# Mutating a minibinder against a FeoA family protein

The target is a FeoA family protein from Thermoanaerobacteraceae.

Target sequence: MDKRPNLCPLTLLKNGSKARIAYFTAGAQAEKRLKALGLAPGKEIVKISGLPFHGPVVVNVNHSQVALGYGLAQRVMVEVLDEGTTGR

Starting binder: SGEVLLTITIDLDEGDSDFIVVARVNEKDGEVTFDIRGAGSSAEKLEDLRRRYPKGKLIKDDDDLRFFVRLEADARPSFTYEDGKLTLTIRRN

Predicted starting complex, target first:
């Protein structure tokens, strides 16, 4: 049905959305840090909170919570699986 | 609405854009670990954490600051962010 991936940076994912980590646009060092902490391509996440242009992004991953700095969150590309329906 | 077991507040400098903080509860024994990387934590903040949570261990490993504490099973972490402060709250389920 929806064969086209709906990709965006984690910072632009709507709060409350479910997504799957697709890839990183960061360098190898940042990618290694993310993977070592359980953030790897193919993992499903739920975005809990984040401000539009600054501040940490909080996600749920495998019953853990992860807070990512804004710059690092910009470099995490995700495929939207279930868009958040809350406008707020 | 479970009992609050642990609250940790980390002041983030405005330039802290490449940090990661992971809060994980080990499902076998309820062990809670924090893994703080890239944050602009100061020695004062680290010492304050040691004083507030004497059962926790603070480990500095190369570029990373790791705070490790063991809590009872069946707990849940959550983060909130306001006014430059990242707050981690651990609640009993």
């Amino acid at each position: 049905m929806d064969k086209r991936p709906n990709l965006c940076p984690l910072t632009l994912l709507k709060n409350g959305s479910k997504a799957r980590i697709a890839y990183f646009t960061a360098g190898a060092q940042a990618e290694k840090r993310l993977k070592a902490l359980g953030l790897a391509p193919g993992k499903e996440i739920v975005k809990i909170s984040g401000l539009p242009f600054h501040g940490p992004v909080v996600v749920n991953v495998n019953h853990s919570q992860v807070a990512l700095g804004y710059g690092l969150a910009q470099r995490v590309m995700v495929e939207v699986l279930d868009e958040g329906t809350t406008g707020r | 609405s479970g009992e609050v077991l642990l609250t940790i507040t980390i002041d983030l400098d405005e330039g802290d854009s490449d940090f990661i903080v992971v809060a994980r509860v080990n499902e076998k024994d309820g062990e809670v670990t924090f893994d703080i990387r890239g944050a602009g934590s100061s020695a004062e903040k680290l010492e304050d954490l040691r004083r507030r949570y004497p059962k926790g261990k603070l480990i500095k490993d190369d570029d990373d600051l790791r705070f490790f504490v063991r809590l009872e099973a069946d707990a849940r972490p959550s983060f909130t962010y306001e006014d430059g402060k990242l707050t981690l709250t651990i609640r009993r389920n």

Every structure and binding outcome here is computed, and none has been measured.

## Step 1: F19M

F19M in the binder is predicted to strengthen binding greatly. In its loop, F19 rests against target P56, A67, L68 and G69. M19 gives up that packing but keeps the backbone hydrogen bond to G69, and binder R24 gains contact with target S64. Flexible methionine may let the loop settle more easily than a rigid ring does. This variant becomes the working design.

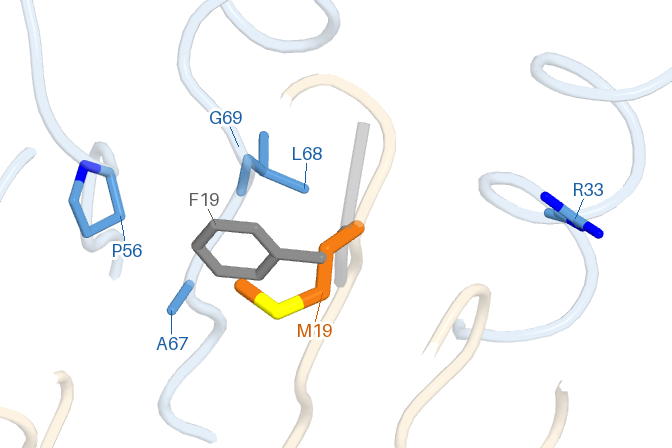
F19M beside target R33, P56, A67, L68 and G69, with the old side chain gray, the new one orange and target residues blue. The close-ups each come from a single predicted structure, whose polar contacts are dashed; some don't hold up in repeat predictions, and the text doesn't count them.

## Step 2: I20V and R24E

I20V with R24E is a large loss for predicted binding. Both sit on strand 2. The shorter V20 keeps target R33, L37 and L68 but no longer reaches L34 or L72. E24 reverses a charge and only grazes target S64. Either mutation could be responsible, and the pair is dropped.

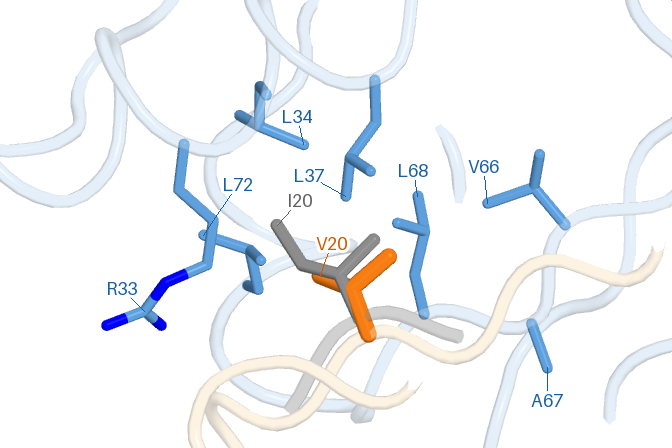
I20V among target R33, L34, L37, V66, A67, L68 and L72.

## Step 3: V25R

Put simply, V25R makes the modelled binder stick less tightly. Valine and arginine alike only brush target H63 from strand 2, but binder P77 loses its packing with target Q65, as does binder F79 with target V66. The β-branched valine may help hold the strand in shape. V25 stays.

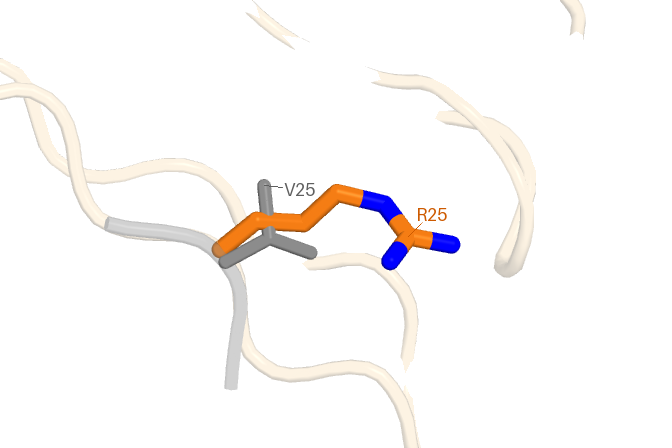
V25R, with no target residue near enough to draw.

## Step 4: R37K and L86E

R37K and L86E in the binder sharply weaken predicted binding. Beforehand, R37 on strand 3 lies against target L37, and L86 on strand 7 against target A67. The variant cannot be placed reliably, so its contacts are unknown. A carboxylate beside a nonpolar patch is plausibly costly, though neither mutation is isolated. Both are discarded.

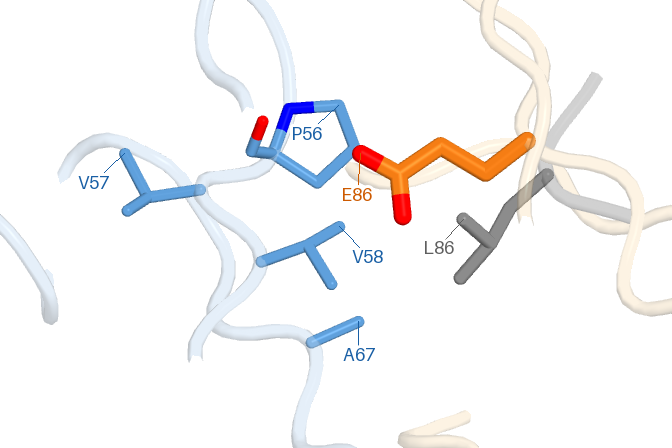
L86E, laid onto the earlier design's pose, near target P56, V57, V58 and A67.

## Step 5: I20V and G38I

I20V with G38I is a computed gain for binding. V20 retains target L37 and L68 while losing R33, L34 and L72. Position 38, on strand 3, makes no lasting target contact before or after, but binder V25 gains a backbone hydrogen bond to target H63.

Isoleucine favors strands more than glycine does and may steady the sheet, although the credit cannot be divided. The result suggests that R24E caused the loss in step 2, or that G38I offsets a cost of I20V. Both mutations join the working design.

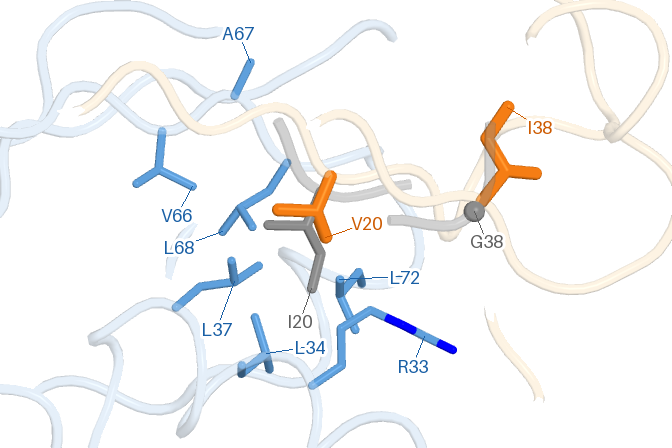
I20V and G38I, shown with target R33, L34, L37, V66, A67, L68 and L72.

## Step 6: D16L

D16L is expected to make the binder stick far less tightly. This loop position only skims target G69 with either side chain, so the contacts do not explain the loss. Aspartate may support the loop's turn or suit its exposure to water. D16 stays.

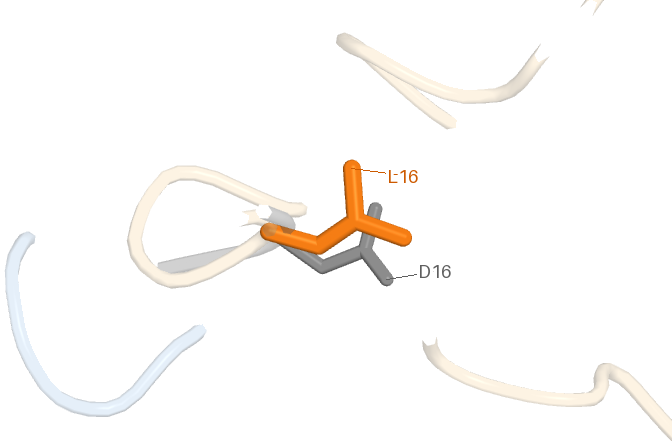
D16L, with no target residue within drawing range.

## Step 7: R24L and D63N

R24L and D63N in the binder greatly weaken modelled binding. R24 lightly touches target L37, H63 and S64. L24 forms a backbone hydrogen bond to H63, while binder V25 loses its own. In a loop, D63N removes a charge and a faint contact with target Q29. The two effects cannot be separated here, and neither mutation is kept.

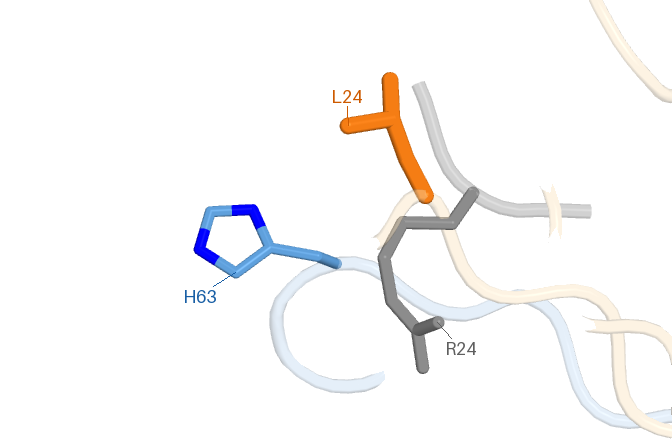
R24L near target H63, with the old binder laid onto the new pose.

## Step 8: R24L

R24L alone is a large predicted loss for binding, so it does not need D63N to do harm. L24 just grazes target H63, and the binder shifts. Its V20 now hydrogen-bonds to the backbone of target A67, while its S17 and M19 lose their backbone bonds to target G71, L72 and G69. A long, positively charged side chain at 24 may help keep the strands aligned. R24 stays.

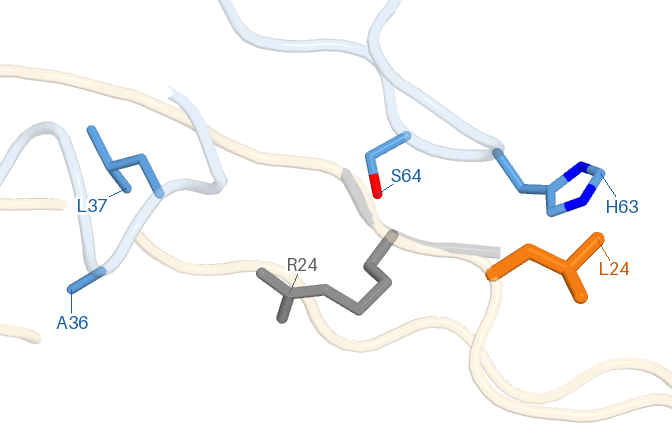
R24L beside target A36, L37, H63 and S64.

## Step 9: V25G

In the prediction, V25G makes the binder hold less tightly. V25 both packs against target H63 and bonds to its backbone, whereas G25 does neither. The binder moves, with its D18 replacing M19 as the partner of target G69, and its S17 releasing target G71 and L72. As with V25R, losing a strand-favoring valine is a plausible cause. The working design is unchanged.

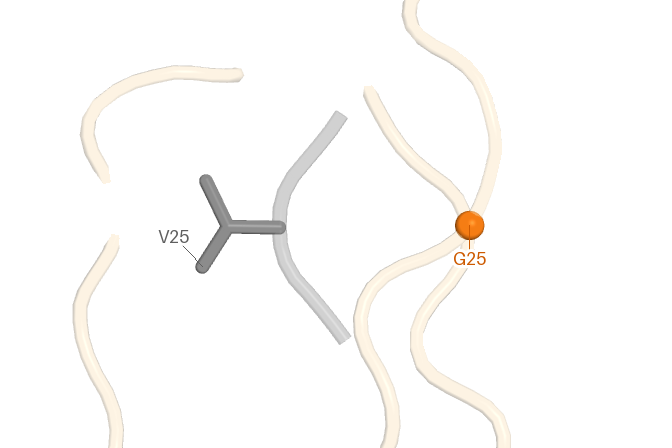
V25G, with the old binder laid onto the new pose and no target residue close enough to show.

## Step 10: P77Q

P77Q in the binder weakens computed binding. On strand 6, glutamine packs against target Q65, which proline only brushes, and binder R24 gains a hydrogen bond to target S64. However, binder D64 loses its salt bridge to target R33. That loss, or the loss of proline's rigidity, may outweigh the new contacts. P77 stays.

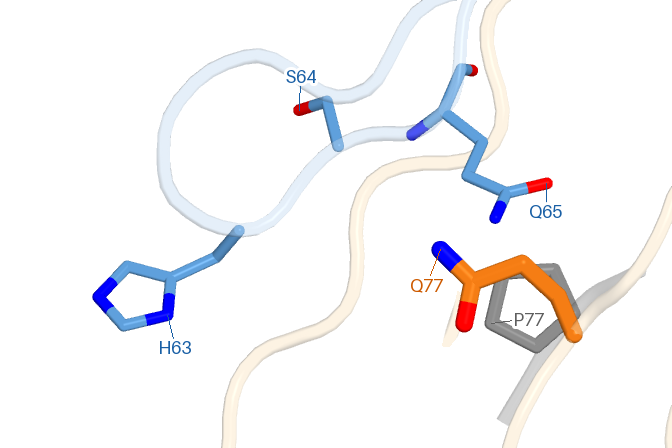
P77Q next to target H63, S64 and Q65.

## Step 11: D18V and V21Y

D18V with V21Y is a loss for predicted binding. On strand 2, V21's backbone bond to target A67 gives way to Y21 packing against target L37 and S64. Loop residue 18 goes from skimming target R33, G71 and L72 to bonding with the G69 backbone. The binder shifts, and its S17 and M19 lose their backbone bonds. This looks like slipped strand pairing, which either mutation could cause. Both are dropped.

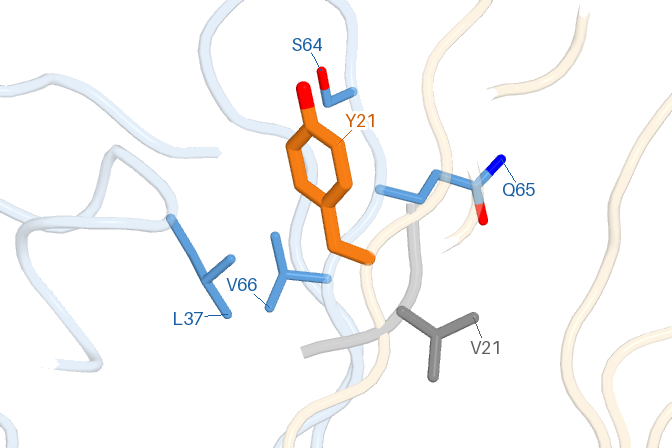
V21Y near target L37, S64, Q65 and V66, with the old binder laid onto the new pose.

## Step 12: Y81Q

Y81Q makes the modelled binder stick much less tightly. From strand 6, Y81 covers target loop residues L51, G55 and P56. Q81 touches P56 and hydrogen-bonds to its backbone but leaves L51 and G55, and binder V25 loses its bond to target H63. A polar bond apparently cannot replace the ring's broad surface. Y81 stays.

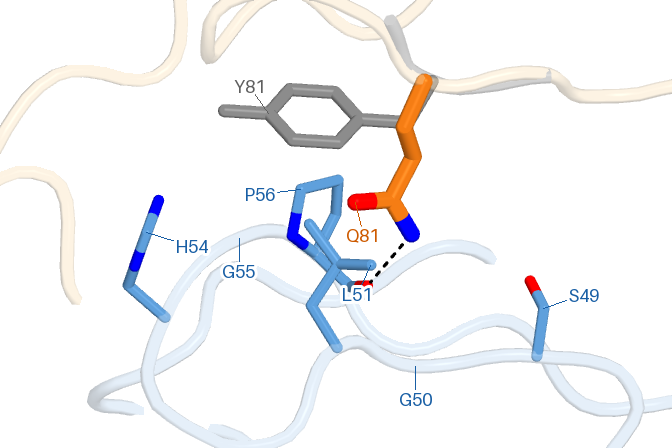
Y81Q against target S49, G50, L51, H54, G55 and P56.

## Step 13: L86R

L86R in the binder is predicted to weaken binding severely. Leucine's packing against target A67 disappears, arginine finds no stable partner on the target, and the bond from binder V25 to target H63 is lost. Together with the L86E pair, this suggests that neither charge suits the position. L86 stays.

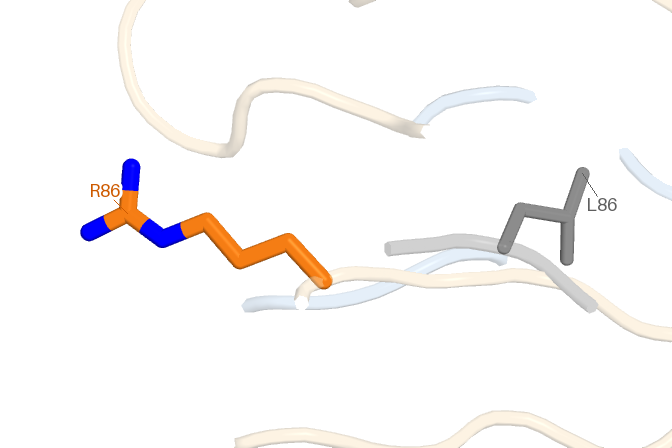
L86R, with the old binder laid onto the new pose and no target residue near enough to draw.

## Step 14: A39Y and Y81I

A39Y with Y81I is a computed loss for binding. On strand 3, Y39 packs against target R33 and L37, where alanine only grazes R33, but binder R37 loses its contact with target L37. I81 keeps target P56 and gives up L51 and G55. That echoes Y81Q, though A39Y may contribute too. Neither is kept.

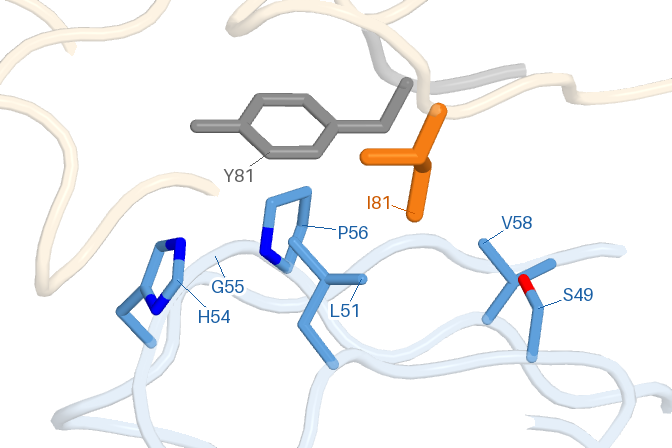
Y81I beside target S49, L51, H54, G55, P56 and V58.

## Step 15: I90V

Put simply, I90V is predicted to make the binder stick more tightly. Neither residue at this strand 7 position keeps a target contact, and binder L86 loses its packing with target A67. The contacts do not explain the gain, which may come from an adjustment within the binder's fold. I90V joins the working design.

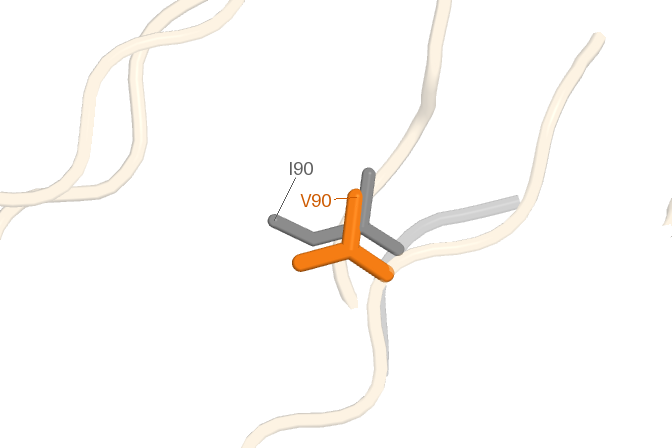
I90V, with no target residue close enough to show.

## Step 16: L86Y

L86Y in the binder greatly weakens predicted binding. L86 now only brushes target P56 and A67, while Y86 packs against P56 and hydrogen-bonds to the backbone of target L68. Meanwhile binder L12 loses target P56, and binder S17 loses its bond to target G71. The ring may crowd that binder loop. All the replacements tried at 86 fit a preference for a moderately sized, nonpolar residue. L86 stays.

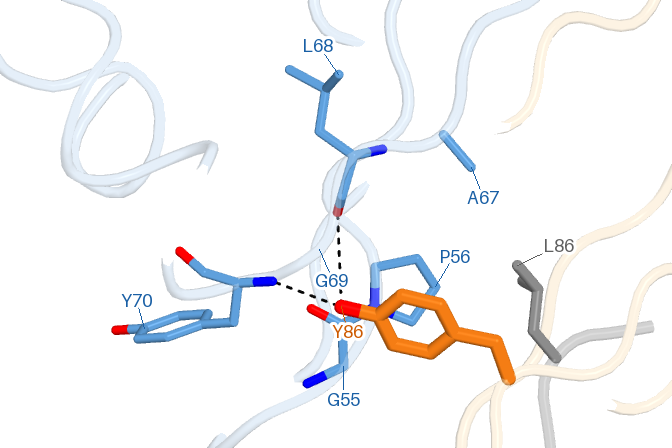
L86Y among target G55, P56, A67, L68, G69 and Y70.

## The final design

The best design carries F19M, I20V, G38I and I90V. Its predicted binding is far better than the starting binder's, and its interface is modelled with confidence.

Final binder: SGEVLLTITIDLDEGDSDMVVVARVNEKDGEVTFDIRIAGSSAEKLEDLRRRYPKGKLIKDDDDLRFFVRLEADARPSFTYEDGKLTLTVRRN

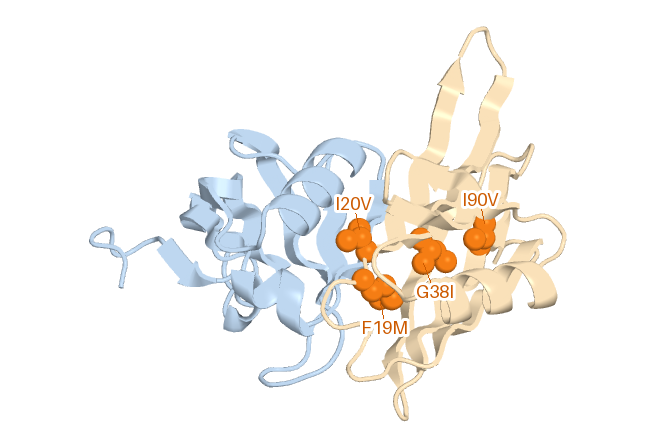
The final complex, with the target pale blue, the binder pale orange and side chains that differ from the start as orange spheres.

## What this target wants from a binder

The predictions favor a binder that pairs its backbone with the target's. Binder V21, A23 and V25 bond to target A67, Q65 and H63, and binder M19 and S17 extend the pairing to target G69, G71 and L72. Methionine is preferred to phenylalanine at 19, and D16, R24 and V25 each fare better than the replacements tried.

Alongside this seam, the favored design sets small hydrophobic residues, V20 and V22, against target L37, V66 and L68. Aromatic rings cover broader surfaces, with binder F79 on target V58, Q65 and A67, and binder Y81 on target L51, G55 and P56. Acidic binder residues D62 and D64 form salt bridges with target K32 and R33. Positions without target contacts also matter, as I90V shows.

The predictions disfavor charge or an aromatic ring at binder position 86, loss of the ring at 81, leucine at 16 or 24, glycine or arginine at 25, and glutamine at 77. New contacts tend not to help when they come with shifted strand pairing or cost the loop its backbone bonds.